Side-chain replacements in a minibinder against a bacterial nucleotidyltransferase domain

The binder covered a surface of helices, strands and loops on a nucleotidyltransferase domain-containing protein from Pseudomonadota. This surface included a cluster of aspartates, an arginine-rich helix and a patch of nonpolar side chains.

Target sequence: MLDEITRRVSEAVHADKIILFGSHAWGHPGPDSDIDLFVIVPDSDEPPHRRPRAIYRALRGLGVPVDLIVQTRDEVRRARRVATSLASKVFSDGRVLHG

Starting binder, a 66-residue minibinder: MSEFDKLVEAAKTMSYSDFKKIVRPRVRKYFENNGLDVEDEEYIEEFRELTSALATSLFDEGQASQ

All structures and outcomes here are computer predictions, and none was checked by experiment. The binder met the target through its second and third helices. Each variant was made from the running best, initially the starting design, and compared with it.

The first variant was S17L+E46D. Neither binder S17, in helix 2, nor E46, in helix 3, had a lasting contact with the target. Predicted binding was improved, and the pair became part of the running best. L17 lay against target G22 and W26, while D46 formed a salt bridge with target R53. Either the nonpolar contact or the charge pair could account for the gain, since they arrived together.

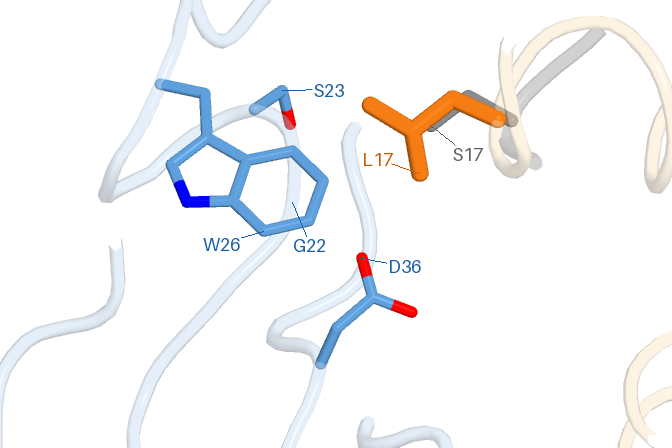
S17L near target G22, S23, W26 and D36, with the old side chain in gray, the new one in orange and target residues in blue. The close-ups each come from a single predicted structure, whose polar contacts are dashed; the description keeps to bonds found in a majority of the models.

Y16H altered a helix 2 tyrosine that rested on target F21 and L86. The modelled interaction got much weaker, and the binder could no longer be placed reliably. Histidine is smaller and more polar than tyrosine, so it probably covered these hydrophobic residues poorly.

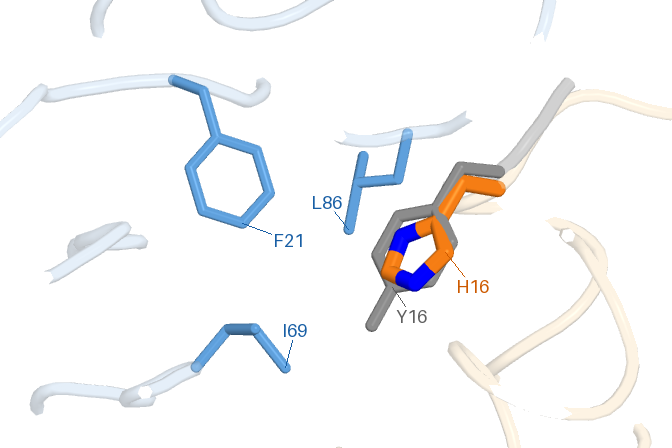
Y16H beside target F21, I69 and L86.

In helix 3, A53Q lengthened a side chain that sat against target P48 and H49. This was predicted to be harmful. Glutamine kept both neighbors, but elsewhere binder R48 lost touch with target Y56 and binder F59 reached target K89. The extra bulk may have nudged the helix out of position.

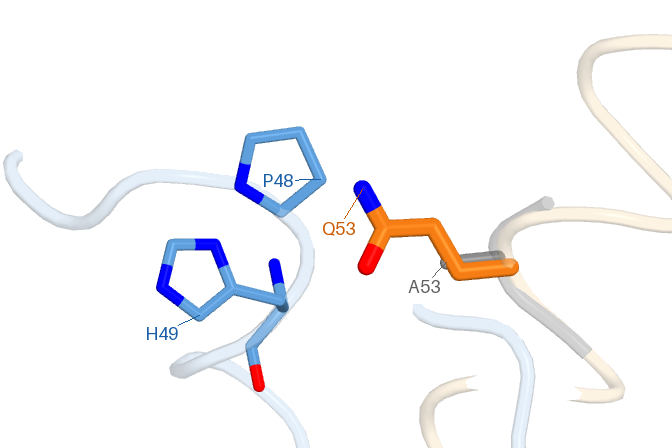
A53Q next to target P48 and H49.

L17R put a positive charge in place of the leucine lying against target G22 and W26. Predicted binding was greatly reduced, with no dependable bound arrangement. A long, charged side chain was probably a poor substitute for compact nonpolar contact at this spot.

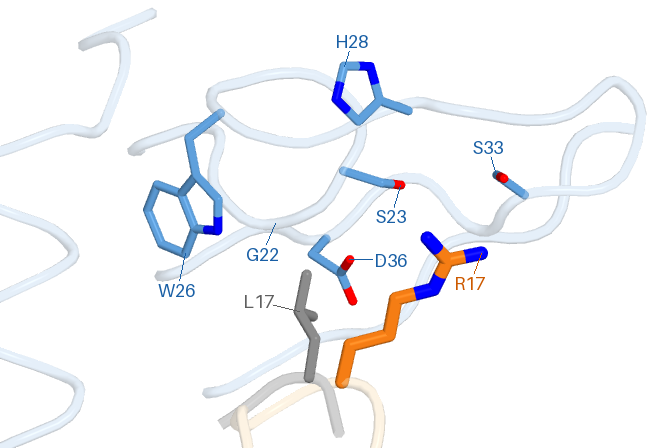
L17R among target G22, S23, W26, H28, S33 and D36.

S52E changed a helix 3 serine that only grazed target D67, L68 and I69. Predicted binding was far weaker, and the model found no convincing way to dock the variant. Glutamate likely crowded the target strand and brought a negative charge close to D67. A residue with little contact may still have little room to grow.

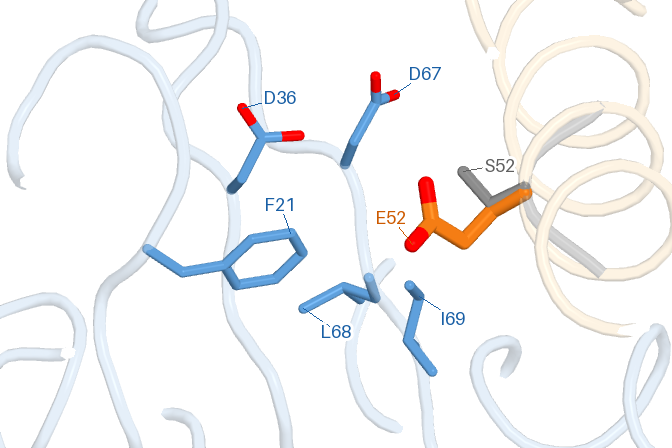
S52E laid onto the earlier design's pose, with target F21, D36, D67, L68 and I69.

K20M+R48K changed two basic residues of the binder. K20, in helix 2, formed salt bridges with target D36 and D67, while R48, in helix 3, paired with target D34 and D67 and leaned on Y56. The modelled interaction got weaker. M20 made no persistent contact, and K48 kept target Y56 and hydrogen-bonded to the V66 backbone but formed neither of arginine's salt bridges. Binder R24 picked up a bridge to target D67. The lost charge pairs probably outweighed these gains, though the cost could not be divided between the replacements.

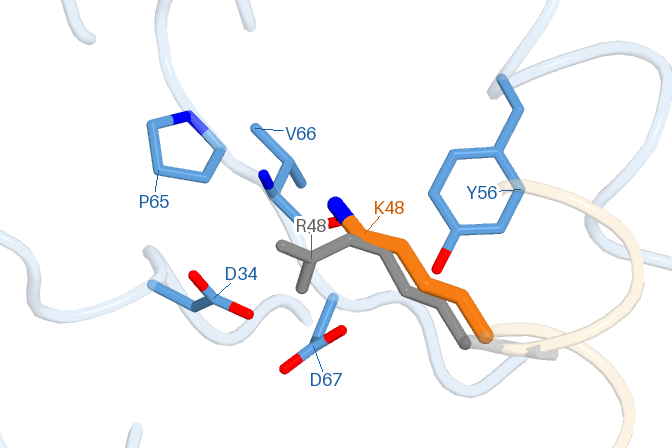
R48K with target D34, Y56, P65, V66 and D67.

L17Y offered an aromatic ring where the binder's leucine met target G22 and W26. It was predicted to be very harmful. Tyrosine still touched both residues and even added a hydrogen bond to the G22 backbone, so the contacts did not explain the loss. The larger, rigid ring may have fitted less comfortably.

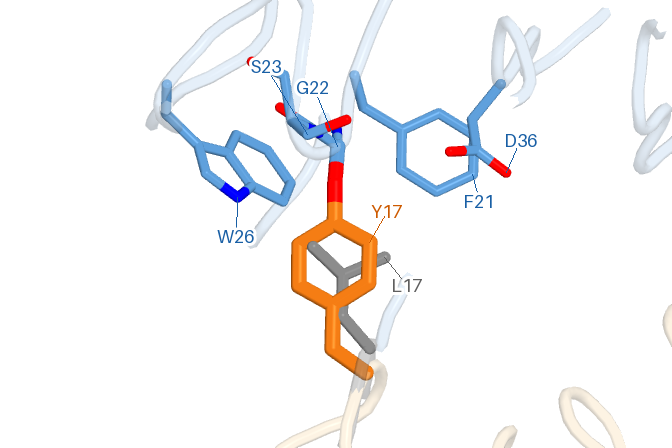
L17Y near target F21, G22, S23, W26 and D36.

E49D shortened a helix 3 glutamate that lay against target P52 and Y56 and formed a salt bridge with R53. Predicted binding was reduced. Aspartate touched target H49, P52 and Y56 but no longer engaged R53. Elsewhere, binder R48 lost its bridge to target D34, and binder Y16 gained contact with target I69. With one methylene fewer, the side chain probably offered less nonpolar surface and held its charge too near the target's rings.

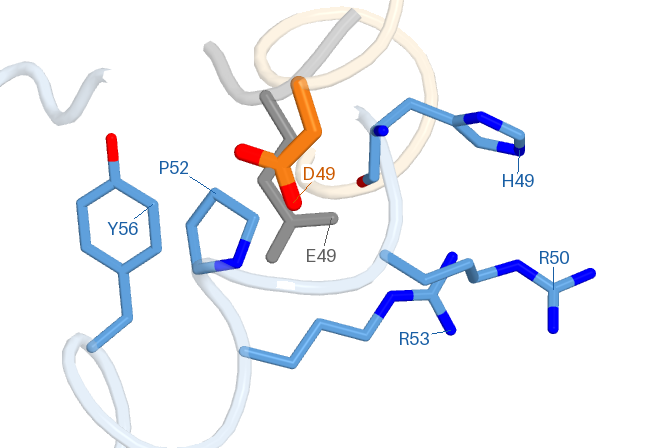
E49D with target H49, R50, P52, R53 and Y56.

E45I+D60P replaced two acidic residues in helix 3. Binder E45 had touched target Y56 and paired with R60, and binder D60 had rested on target S85 while hydrogen-bonding to the L86 backbone. Predicted binding fell sharply, leaving the binder's placement uncertain. Isoleucine cannot form a salt bridge, and proline both lacks aspartate's hydrogen-bonding side chain and tends to disrupt helices. Either or both could have been responsible.

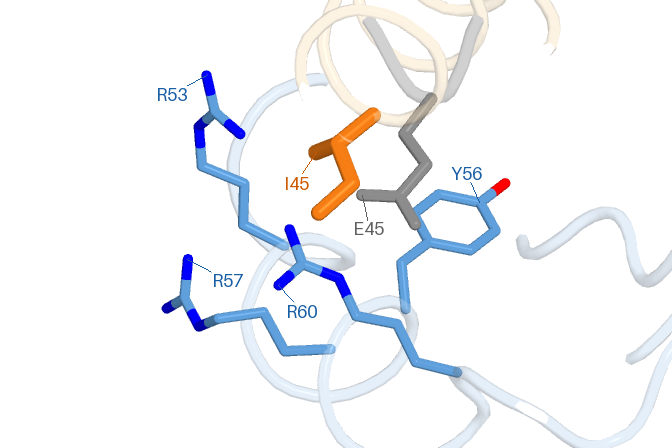
E45I beside target R53, Y56, R57 and R60.

R24G removed a helix 2 side chain that only brushed target D67. Predicted binding was weaker, and glycine had no regular contact with the target. Arginine may have contributed a loose attraction to the acidic cluster, or glycine's flexibility may have made the helix less stable.

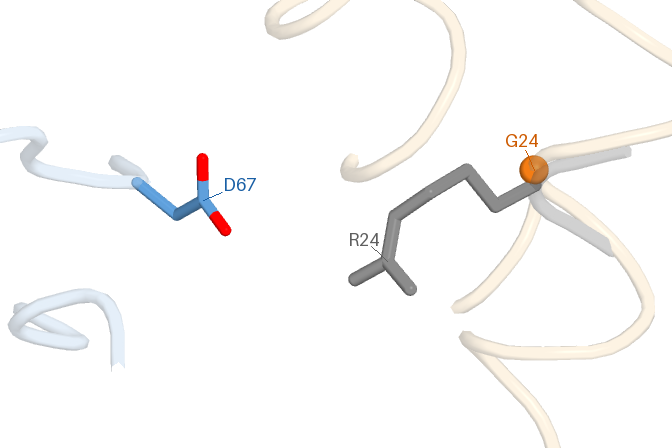
R24G near target D67.

R48V put a short, branched side chain in place of the binder arginine that bridged target D34 and D67 and lay on Y56. The replacement was predicted to be severely harmful, and no trustworthy complex emerged. Valine has neither the charge nor the reach for those aspartates, and its branching next to the backbone suits helices poorly.

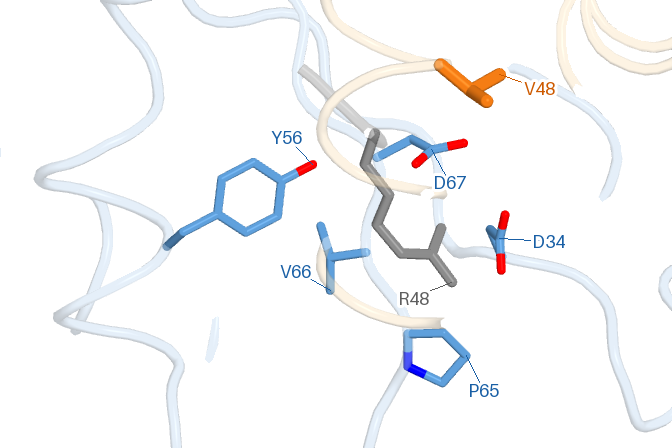
R48V laid onto the earlier design's pose, with target D34, Y56, P65, V66 and D67.

T56H exchanged a helix 3 threonine whose only partner was target L86. The modelled interaction got stronger, and this variant became the running best. Histidine kept L86 and extended to target I69 and Q71, while binder R48 gained contact with target P65. The flat, partly polar ring probably suited a site lined by two hydrophobic side chains and a glutamine, filling space that threonine had left open.

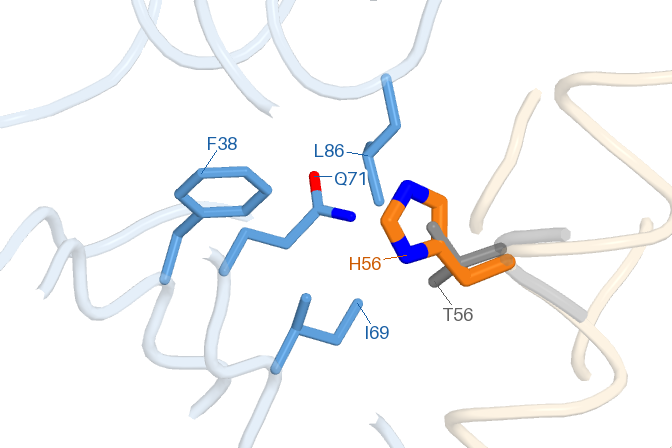
T56H with target F38, I69, Q71 and L86.

E45D trimmed the binder glutamate that touched target Y56 and paired with R60. Predicted binding was reduced. Aspartate retained both interactions, and binder R24 gained a salt bridge with target D67, so the contacts offered no clear reason. The shorter side chain may have reached its partners with poorer geometry, and aspartate is also less favorable in a helix.

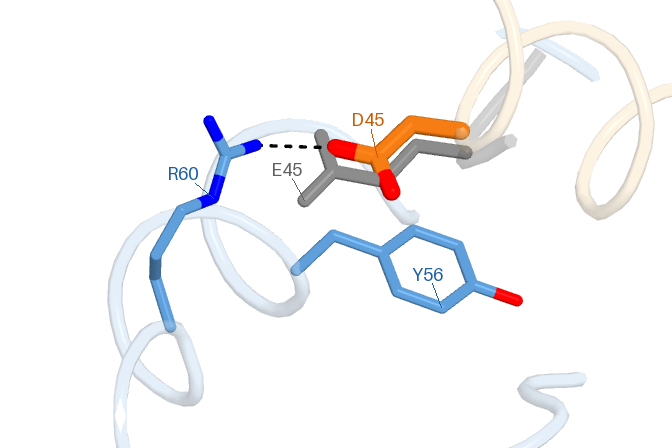
E45D next to target Y56 and R60.

R48L returned to the binder arginine, which now touched target P65 and Y56 as well as bridging D34 and D67. Leucine was predicted to be harmful. It kept only Y56, although binder S52 gained a hydrogen bond to target D67. As with valine, nonpolar bulk apparently could not stand in for the salt bridges. The milder loss might reflect leucine's length and better fit to a helix, but the two were tried in different backgrounds.

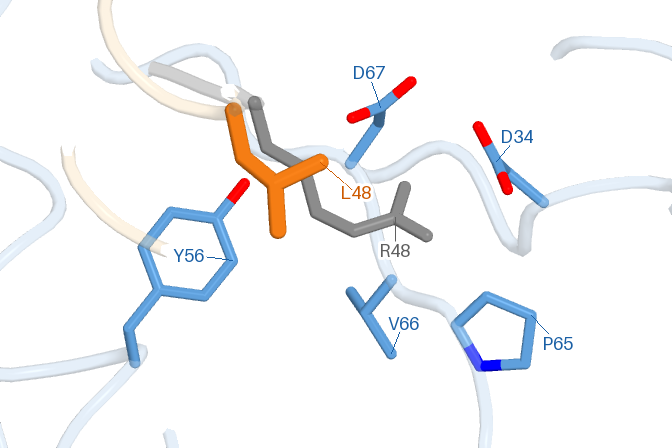
R48L with target D34, Y56, P65, V66 and D67.

L17N swapped the leucine against target G22 and W26 for a polar residue of similar size. The modelled interaction became much weaker. Asparagine held on to G22 but lost W26. Farther away, binder E49 stopped nestling against target R53, and binder Q63 drew away from target S85. Taken with the arginine and tyrosine results, this suggested that the site preferred a medium-sized aliphatic side chain against the tryptophan.

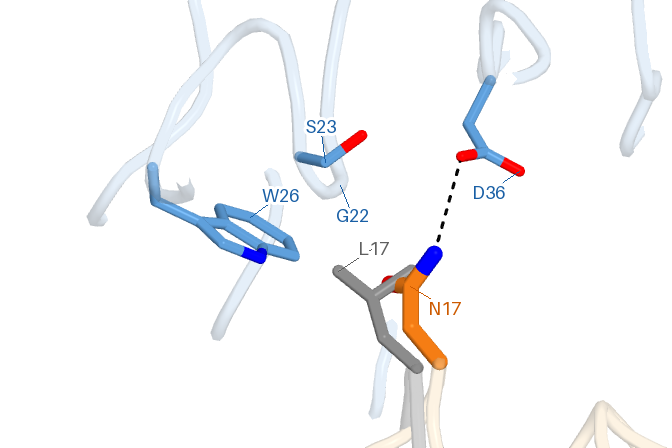
L17N near target G22, S23, W26 and D36.

E49M removed the charge from the binder residue that lay against target P52, R53 and Y56 and formed a salt bridge with R53. Predicted binding was much stronger, and the replacement joined the running best. Methionine kept contact with all three residues without the salt bridge. Binder A53 gained a contact with target P48, while binder R48 lost its contact with target P65. Proline, tyrosine and the hydrocarbon stem of arginine make a largely nonpolar cradle, which probably suited a long, flexible, uncharged side chain. That reading also fitted the earlier loss with the short, charged aspartate.

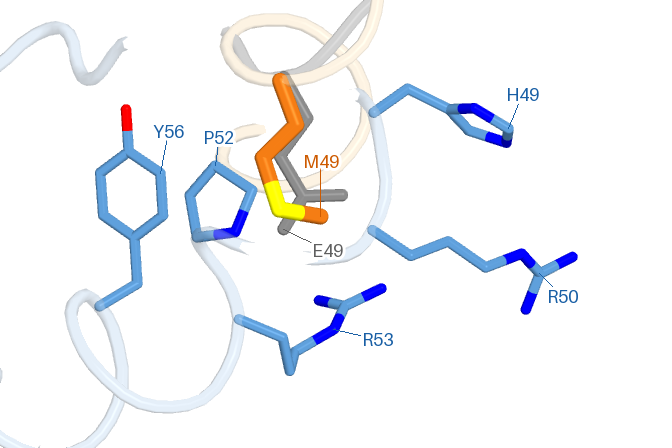
E49M with target H49, R50, P52, R53 and Y56.

Y16L tried an aliphatic side chain in place of the binder tyrosine resting on target F21 and L86. Predicted binding dropped steeply, and the model could not settle on a bound position. Since histidine had also fared badly, neither hydrophobicity nor a small ring seemed sufficient. The site probably needed the size and broad face of tyrosine.

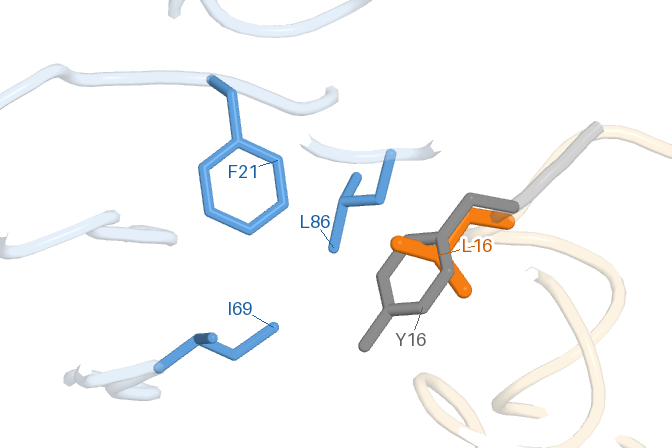
Y16L beside target F21, I69 and L86.

F59N changed a helix 3 phenylalanine that leaned on target L86. Predicted binding was weaker. Asparagine made no lasting contact, and binder Q63 lost touch with target S85. The small polar side chain likely left part of L86 uncovered and loosened this end of the helix.

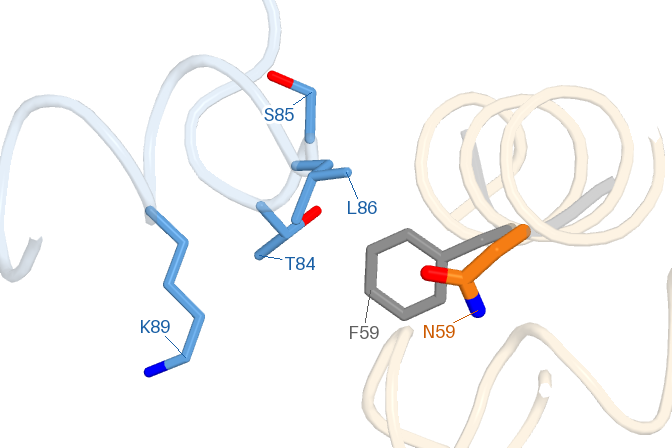
F59N with target T84, S85, L86 and K89.

The best design overall carried S17L+E46D+E49M+T56H. Its predicted binding was much stronger than that of the starting design, and its interface was modelled with confidence.

Final binder sequence: MSEFDKLVEAAKTMSYLDFKKIVRPRVRKYFENNGLDVEDEEYIEDFRMLTSALAHSLFDEGQASQ

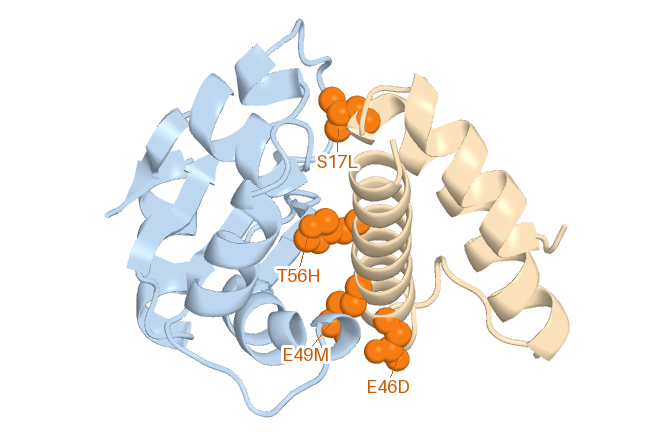
The whole final complex, with the target in pale blue, the binder in pale orange and the side chains that differ from the start as orange spheres.

For this target, the predictions favored well-fitted nonpolar contacts at several binder positions. These were tyrosine at 16 against target F21 and L86, leucine at 17 against target G22 and W26, and methionine at 49 among target P52, R53 and Y56. Methionine gave the largest single predicted gain. Rings were also preferred around target L86, with histidine at binder position 56 reaching on to target I69 and Q71, and phenylalanine at 59.

Among charged residues, the predictions favored arginine at binder position 48 for target D34 and D67, arginine over glycine at 24, and glutamate at 45 for target R53 and R60. Binder K20 paired with target D36 and D67, D46 with target R53, and D60 with the target L86 backbone, but none was changed alone, so their individual worth remained uncertain.

The predictions argued against enlarging the binder's small residues at 52 and 53 to glutamate and glutamine, shortening the glutamates at 45 or 49 to aspartate, shrinking the aromatic residues at 16 or 59, and placing polar or bulky side chains at 17. They also disfavored trading charge for hydrophobicity at 48, beside the target's aspartates, even though that kind of trade was favored one residue along, at 49, where the surroundings were largely nonpolar.